The target is ribosome-binding factor A from Staphylococcus aureus, a protein that helps the small ribosomal subunit mature. Its binding site spans a helix rich in charged residues, nearby strands and loops, and a C-terminal helix with exposed hydrophobic side chains.

Target sequence: MSSMRAERVGEQMKKELMDIINNKVKDPRVGFITITDVVLTNDLSQAKVFLTVLGNDKEVENTFKALDKAKGFIKSELGSRMRLRIMPELMYEYDQSIEYGNKIERMIQDLHKQDR

The starting design is a 76-residue minibinder that meets this site with two helices: HKSYRQQLDEVAGEYRKTLQKYFKNGKIYVAMKEDDSVSPEEKAEKGKYMFKLAMAVANLRTEIKELIRKIKAENQ

Modelled complex:
Amino acid sequence: MSSMRAERVGEQMKKELMDIINNKVKDPRVGFITITDVVLTNDLSQAKVFLTVLGNDKEVENTFKALDKAKGFIKSELGSRMRLRIMPELMYEYDQSIEYGNKIERMIQDLHKQDR
Amino acid sequence: HKSYRQQLDEVAGEYRKTLQKYFKNGKIYVAMKEDDSVSPEEKAEKGKYMFKLAMAVANLRTEIKELIRKIKAENQ
Repeated sequence: MSSMRAERVGEQMKKELMDIINNKVKDPRVGFITITDVVLTNDLSQAKVFLTVLGNDKEVENTFKALDKAKGFIKSELGSRMRLRIMPELMYEYDQSIEYGNKIERMIQDLHKQDR
Repeated sequence: HKSYRQQLDEVAGEYRKTLQKYFKNGKIYVAMKEDDSVSPEEKAEKGKYMFKLAMAVANLRTEIKELIRKIKAENQ
């Protein structure tokens, strides 16, 4: 269970990473991304970044390649914006739940099952 | 007083509407970026709107998760 501080850091990271990746990474292979969640460990050492990419499968593949190549730039930009003493290790994971396997709808469904 | 379940229904409805706008405008935006006849200013304006939609989708997802947590806490 993440701490309130880890949750606040995660919410700010979501905003900053969307801007950095969509607007500051100058690699034309980067599609438009939306970050759906950032889950940090309680010690803030690792951050799992769930994202989706607007585009076809090729654009998704190319975006992940560009993120890997821009890893240092992204960490540097994030560090200057967040002012964290230790920058979390970023781990990107594609999130298809926005498009068809909607995690949010499943969570609502699961809640209704418990209402019996 | 609105219960957490009533709040969840309202926020979930807003989420679904916003998500529909996100995908609709996203397809338009992707096409605009590849269209050299669209001015840089038009592309930038659409990009700002897409950023606003993406943030709204992300924030609504967070609100839903929080409301579900509160409802589960009530059921204990």

All structures and shifts in binding described here are computed predictions, with no measurement behind them. Each variant is made from, and compared with, the best design so far, called the parent sequence.

What happens with Y to F at position 22 and F to K at position 51? Binder Y22 hydrogen-bonds to target T34 and rests against L54, while binder F51 lies on target M18 and D19. The variant is predicted to bind more weakly, and no reliable pose emerges. Losing the hydroxyl or putting a charge beside methionine could each be responsible.

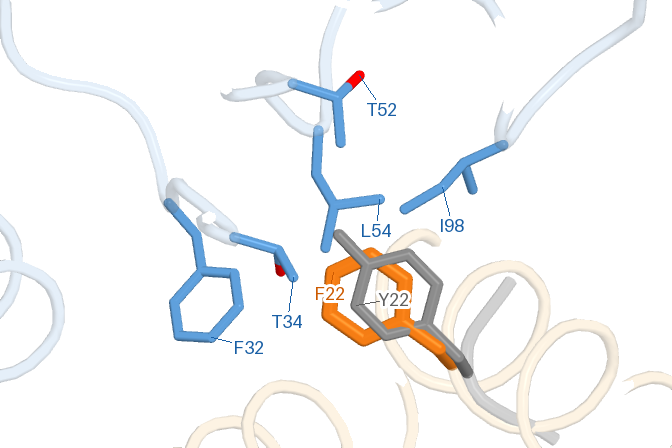
Y to F at position 22, overlaid on the parent's pose, with the old side chain gray, the new one orange and target residues, including T34 and L54, blue. Dashes in these pictures mark polar contacts in a single prediction; only those that persist from model to model count as bonds in the text.

How does A to L at position 58 fare, where the binder's alanine touches target K14? Predicted binding is about the same, so the parent sequence stays. Leucine also reaches target M18, T34 and I35, but hydrogen bonds from binder R61 to target S97 and binder T62 to target K14 disappear. The gains and losses may cancel.

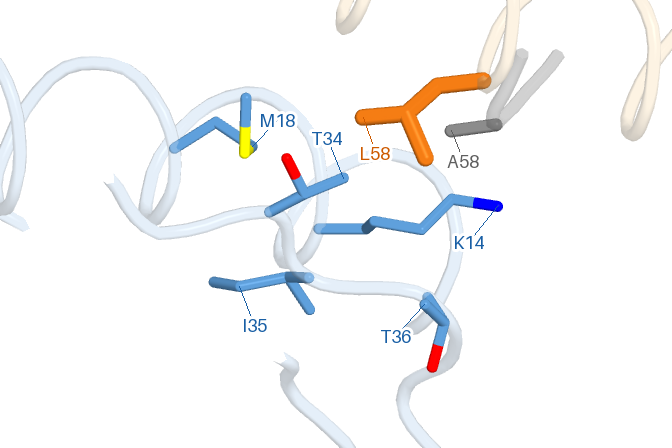
A to L at position 58, with target K14, M18, T34 and I35.

What about K to V at position 33, where the binder's lysine only grazes target V30? This variant is predicted to bind much more weakly and cannot be placed with confidence. So slight a contact does not explain the result, though valine's poor fit to helices might contribute.

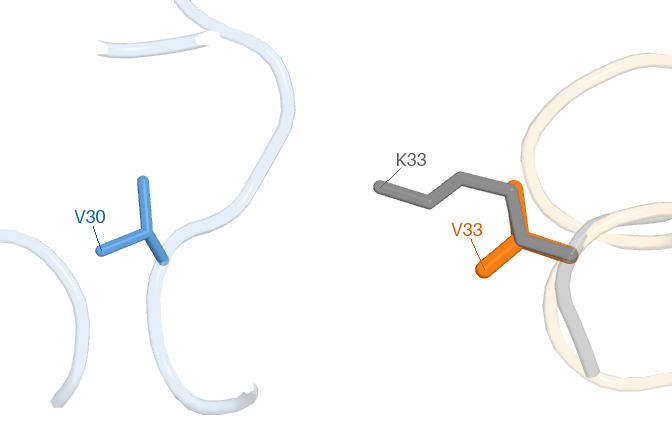
K to V at position 33, overlaid on the parent's pose beside target V30.

What follows from R to N at position 5 with F to D at position 51? Binder R5 touches target L111 and forms a salt bridge with D115, and binder F51 covers target M18 and D19. The pair is predicted to bind more weakly, with an uncertain pose. Aspartate may be repelled by target D19, and both charged replacements tried for F51 give up its hydrophobic ring, but neither is tested alone.

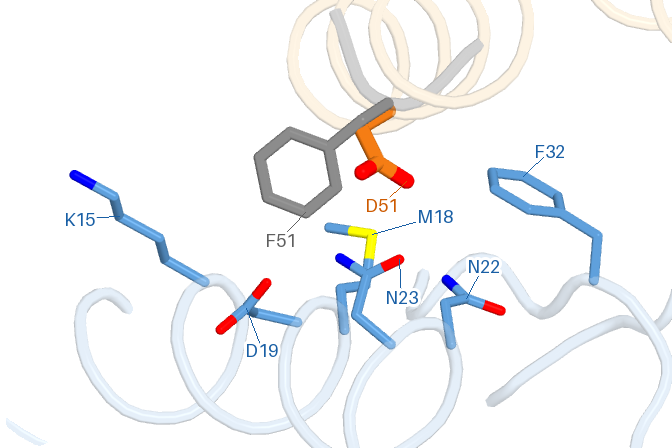
F to D at position 51, overlaid on the parent's pose near target M18 and D19.

How does the binder respond to Y to V at position 15 and T to K at position 62? Its Y15 leans on target I104, and its T62 hydrogen-bonds to target E11 and K14. It is predicted to bind much more weakly, and no dependable complex results. Valine may fall short of I104, or the new lysine may crowd and repel K14.

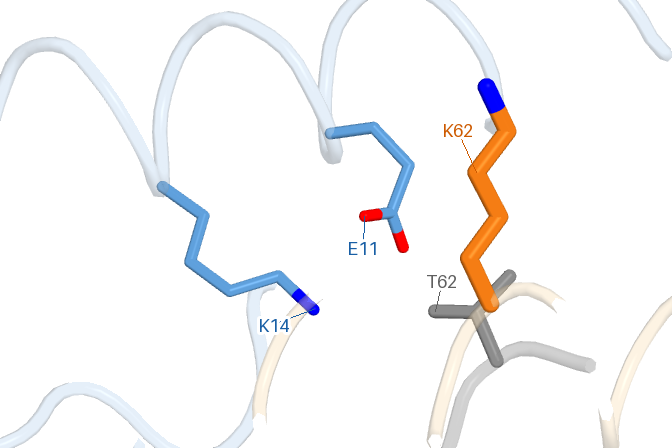
T to K at position 62, with target E11 and K14.

Does S to K at position 37 matter, in a binder loop with no lasting target contact? Predicted binding hardly moves, and the change is not kept. The lysine finds no steady partner either, which probably explains the tolerance despite small shifts elsewhere.

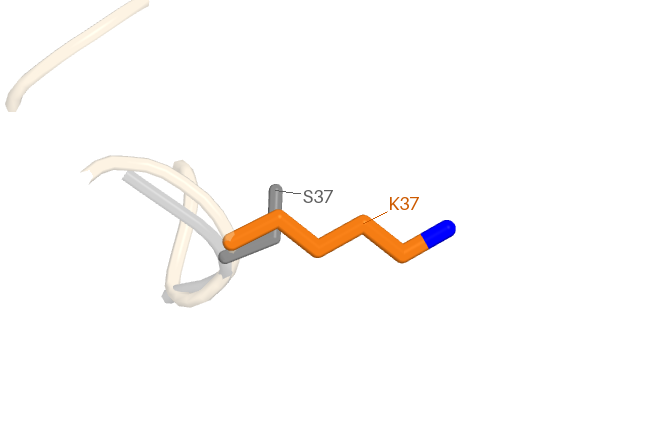
S to K at position 37, with the old binder overlaid on the new pose and no target residue near enough to draw.

What does I to L at position 68 do, where the isoleucine sits against target M107, I108 and L111? The variant is predicted to bind about as tightly as the parent sequence, which stays. Leucine loses I108 but keeps M107 and L111, apparently enough for this hydrophobic patch.

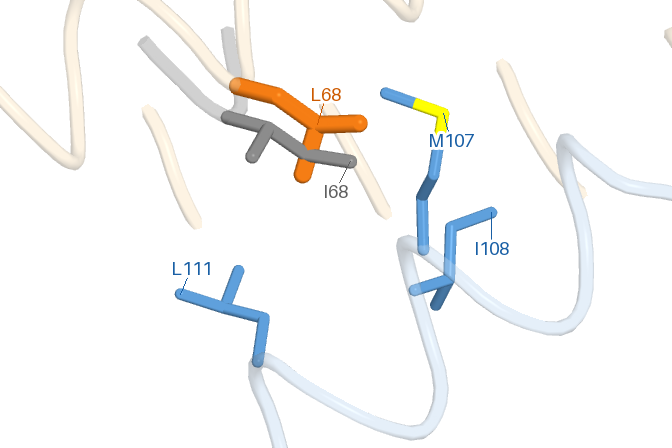
I to L at position 68, with target M107, I108 and L111.

And A to S at position 58, replacing the alanine that touches target K14? This variant is predicted to bind more tightly and becomes the parent sequence. Serine keeps that contact, hydrogen-bonds to K14 through both backbone and side chain, and bonds to the backbone of target I35. Its hydroxyl seems to satisfy nearby polar groups while adding little bulk.

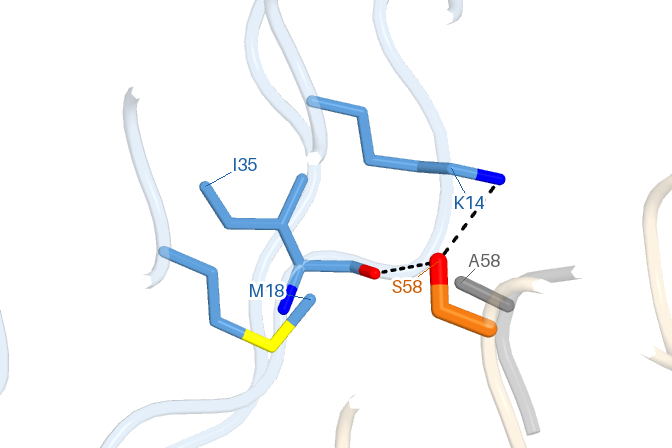
A to S at position 58, with target K14, M18 and I35.

What comes of K to R at position 33 with I to Y at position 68? Binder K33 now brushes target F32, and binder I68 meets target M107, I108 and L111. The design is predicted to bind much more weakly, and its pose is unresolved. Tyrosine may be too large for the patch, but position 33 has already proved sensitive by itself, so either change could be the cause.

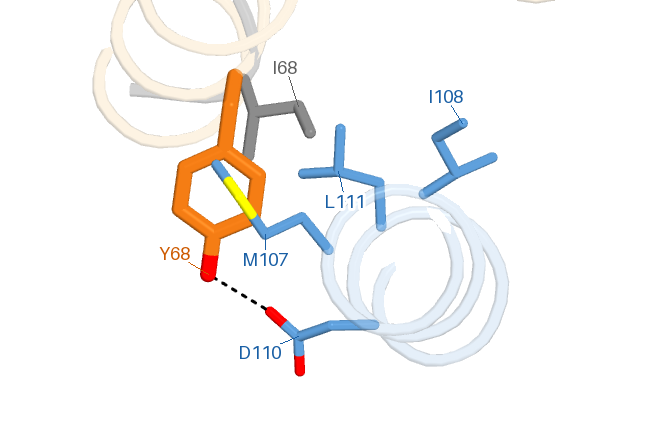
I to Y at position 68, with target M107, I108, D110 and L111.

What is the effect of E to K at position 34, where the binder's glutamate lies near target E59? The variant is predicted to bind more tightly, and the change is carried forward. K34 forms a salt bridge with target E59, so the likely gain is a repulsion turned into an attraction.

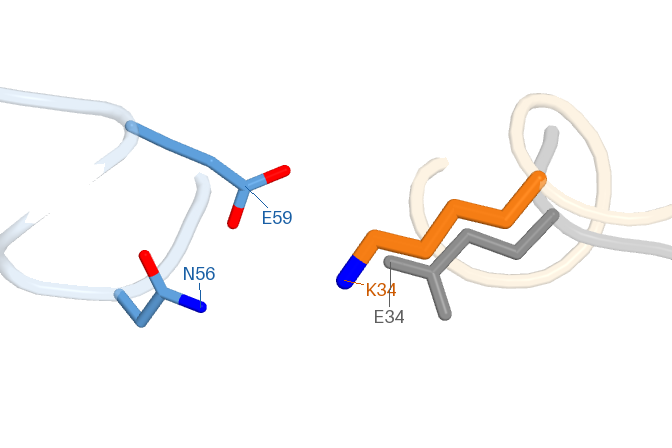
E to K at position 34, with target N56 and E59.

How do T to S at position 62 and E to Q at position 66 fare together? Binder T62 hydrogen-bonds to target E11 and K14 and presses against E11, while binder E66 has no steady partner. Predicted to bind more tightly, this variant becomes the parent sequence. Serine keeps the hydrogen bonds without the packing, binder N59 gains a bond to target K14, and Q66 stays free. A smaller residue may let this network settle, or removing a negative charge may suit the acidic surface nearby; the two cannot be separated.

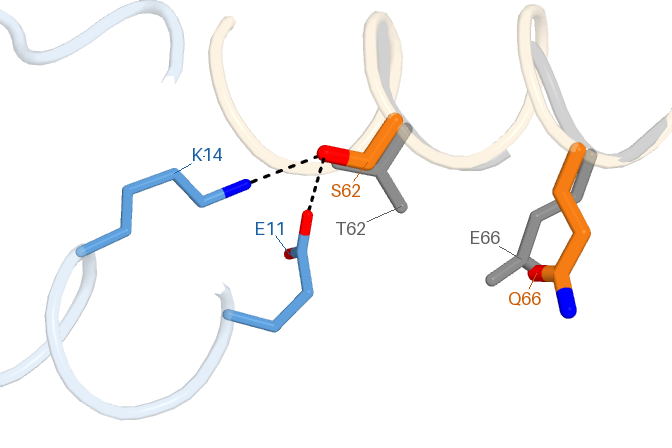
T to S at position 62 and E to Q at position 66, with target E11 and K14.

What happens with A to I at position 54, where the alanine nestles against target F32 and T34? The binder is predicted to bind much more weakly. Isoleucine keeps F32 and trades T34 for M18, while binder L19 and Y22 lose target I98 and binder F23 loses target E99. The branched side chain probably wedges a close-fitting interface out of position, despite some new contacts elsewhere.

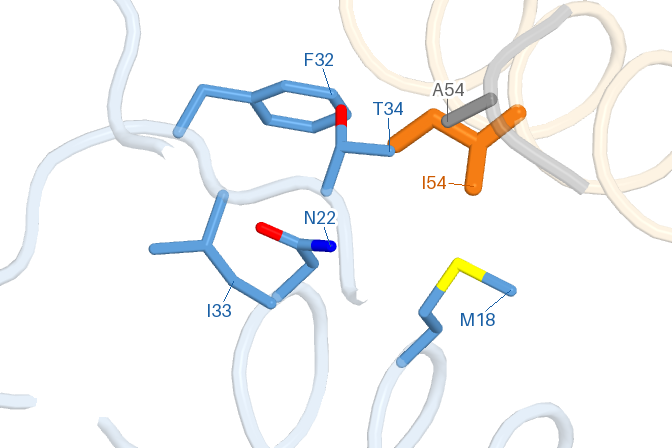
A to I at position 54, with target M18, F32 and T34.

What about S to E at position 58, where the serine hydrogen-bonds to target K14 and the I35 backbone? The variant is predicted to bind much more weakly. Glutamate forms a salt bridge with K14 and touches target T34, but serine's bonds vanish, and binder L19 and Y22 leave target I98. Since leucine is tolerated here, the trouble is more likely a charge in a confined space than size alone.

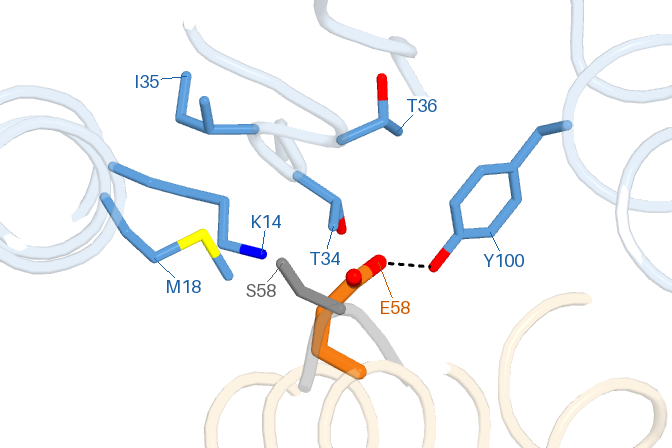
S to E at position 58, with target K14, T34 and I35.

How does R to P at position 5 turn out, given the arginine's contact with target L111 and salt bridge to D115? Predicted binding is essentially unchanged, and the parent sequence stays. Proline makes no steady contact, and binder N59 loses its bond to target K14. An exposed salt bridge may be worth little, and proline is often tolerated near the start of a helix.

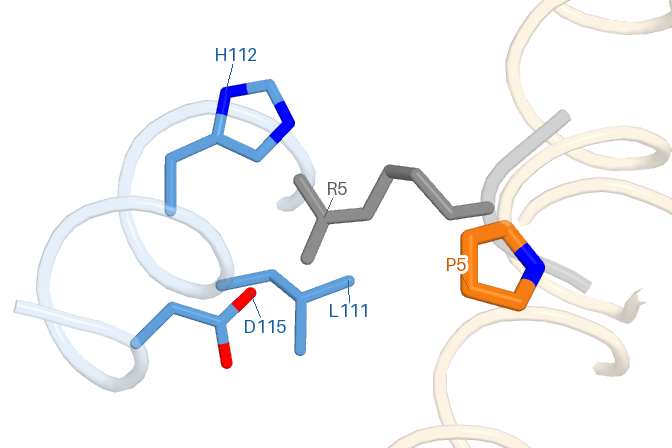
R to P at position 5, with target L111, H112 and D115.

What follows from R to S at position 61 with R to K at position 69? Binder R61 lies along target T36 and I104 and hydrogen-bonds to S97, while binder R69 pairs with target E7. This variant is predicted to bind more weakly. K69 preserves the salt bridge, but S61 scarcely reaches T36 and I104. Lost packing at position 61 is the likelier cause, though the changes are not isolated.

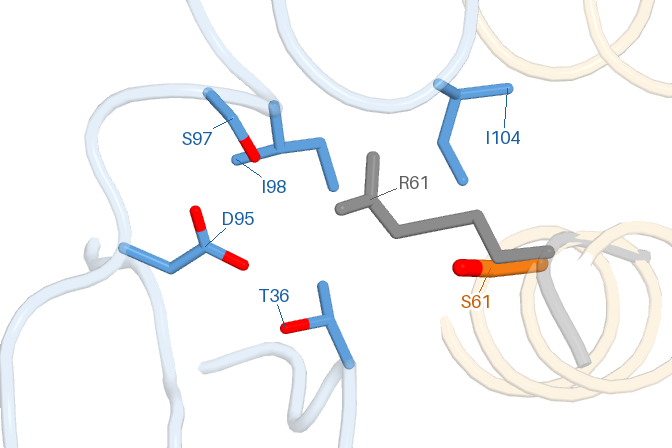
R to S at position 61, with target T36, S97 and I104.

What do F to H at position 23 and S to D at position 62 bring? Binder F23 rests on target I98 and E99, and binder S62 hydrogen-bonds to target E11 and K14. The result is predicted to bind much more weakly. Histidine only skims target L54, aspartate has no steady partner, and binder S58 loses part of its hold on target K14. Both reduced hydrophobic contact and repulsion from target E11 are plausible causes.

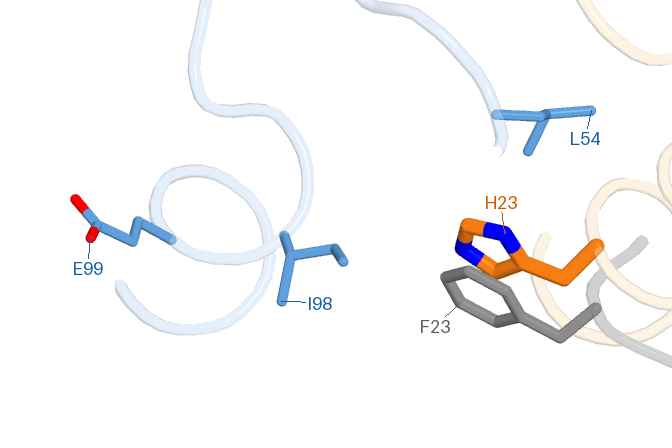
F to H at position 23, with target L54, I98 and E99.

How about Y to L at position 15 and N to Q at position 59? Binder Y15 touches target I104, and binder N59 hydrogen-bonds to target K14. With both changes, the design is predicted to bind more weakly. Leucine loses I104, and glutamine gives up the bond for a glancing contact with target K15. Either loss could account for the result.

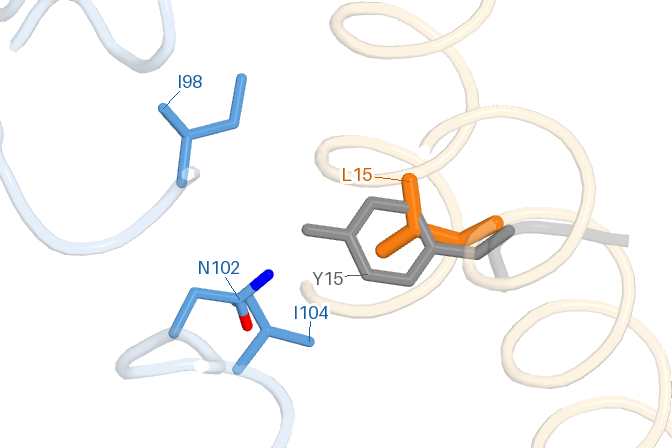
Y to L at position 15, with target I98, N102 and I104.

What does R to M at position 61 do, where the arginine lies against target T36 and I104 and bonds to S97? The variant is predicted to bind about as tightly as before and is not kept. Methionine loses the hydrogen bond but retains the packing and adds target I98. Taken with the serine variant, this suggests that length matters more here than charge.

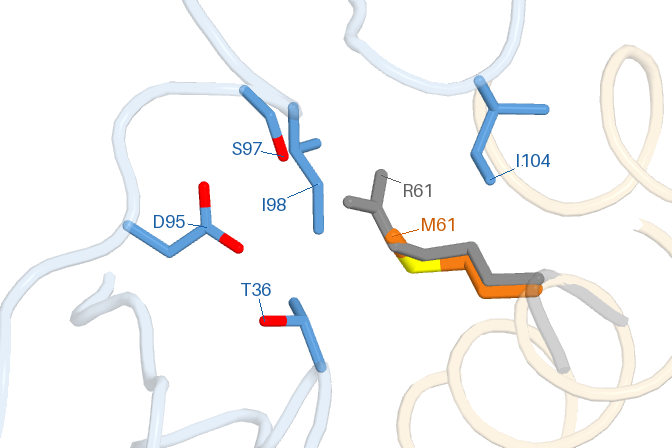
R to M at position 61, with target T36, S97, I98 and I104.

The best design overall carries E to K at position 34, A to S at position 58, T to S at position 62 and E to Q at position 66. It is predicted to bind much more tightly than the start, with a confidently modelled interface.

Final sequence: HKSYRQQLDEVAGEYRKTLQKYFKNGKIYVAMKKDDSVSPEEKAEKGKYMFKLAMAVSNLRSEIKQLIRKIKAENQ

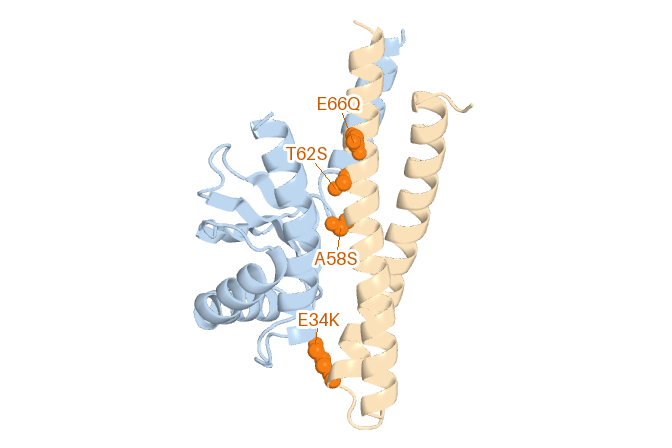
The final complex, with the target pale blue, the binder pale orange and side chains that differ from the start as orange spheres.

The predictions favor small residues at the center of the interface: alanine at binder position 54 against target F32 and T34, and serine at 58, bonding to target K14 and I35. Binder N59 and S62 extend that polar network, although S62 is favored only in company with Q66. Position 34 benefits from a positive charge facing target E59.

Around this center, the predictions favor a long side chain at binder position 61 and an aliphatic one at 68. They also support keeping the aromatic residues at 15, 22, 23 and 51, though that evidence comes from paired changes. Positions 5 and 37 appear forgiving. The changes to avoid are branched bulk at 54, glutamate at 58 and valine at 33, and less certainly a charge at 51 or 62 or tyrosine at 68.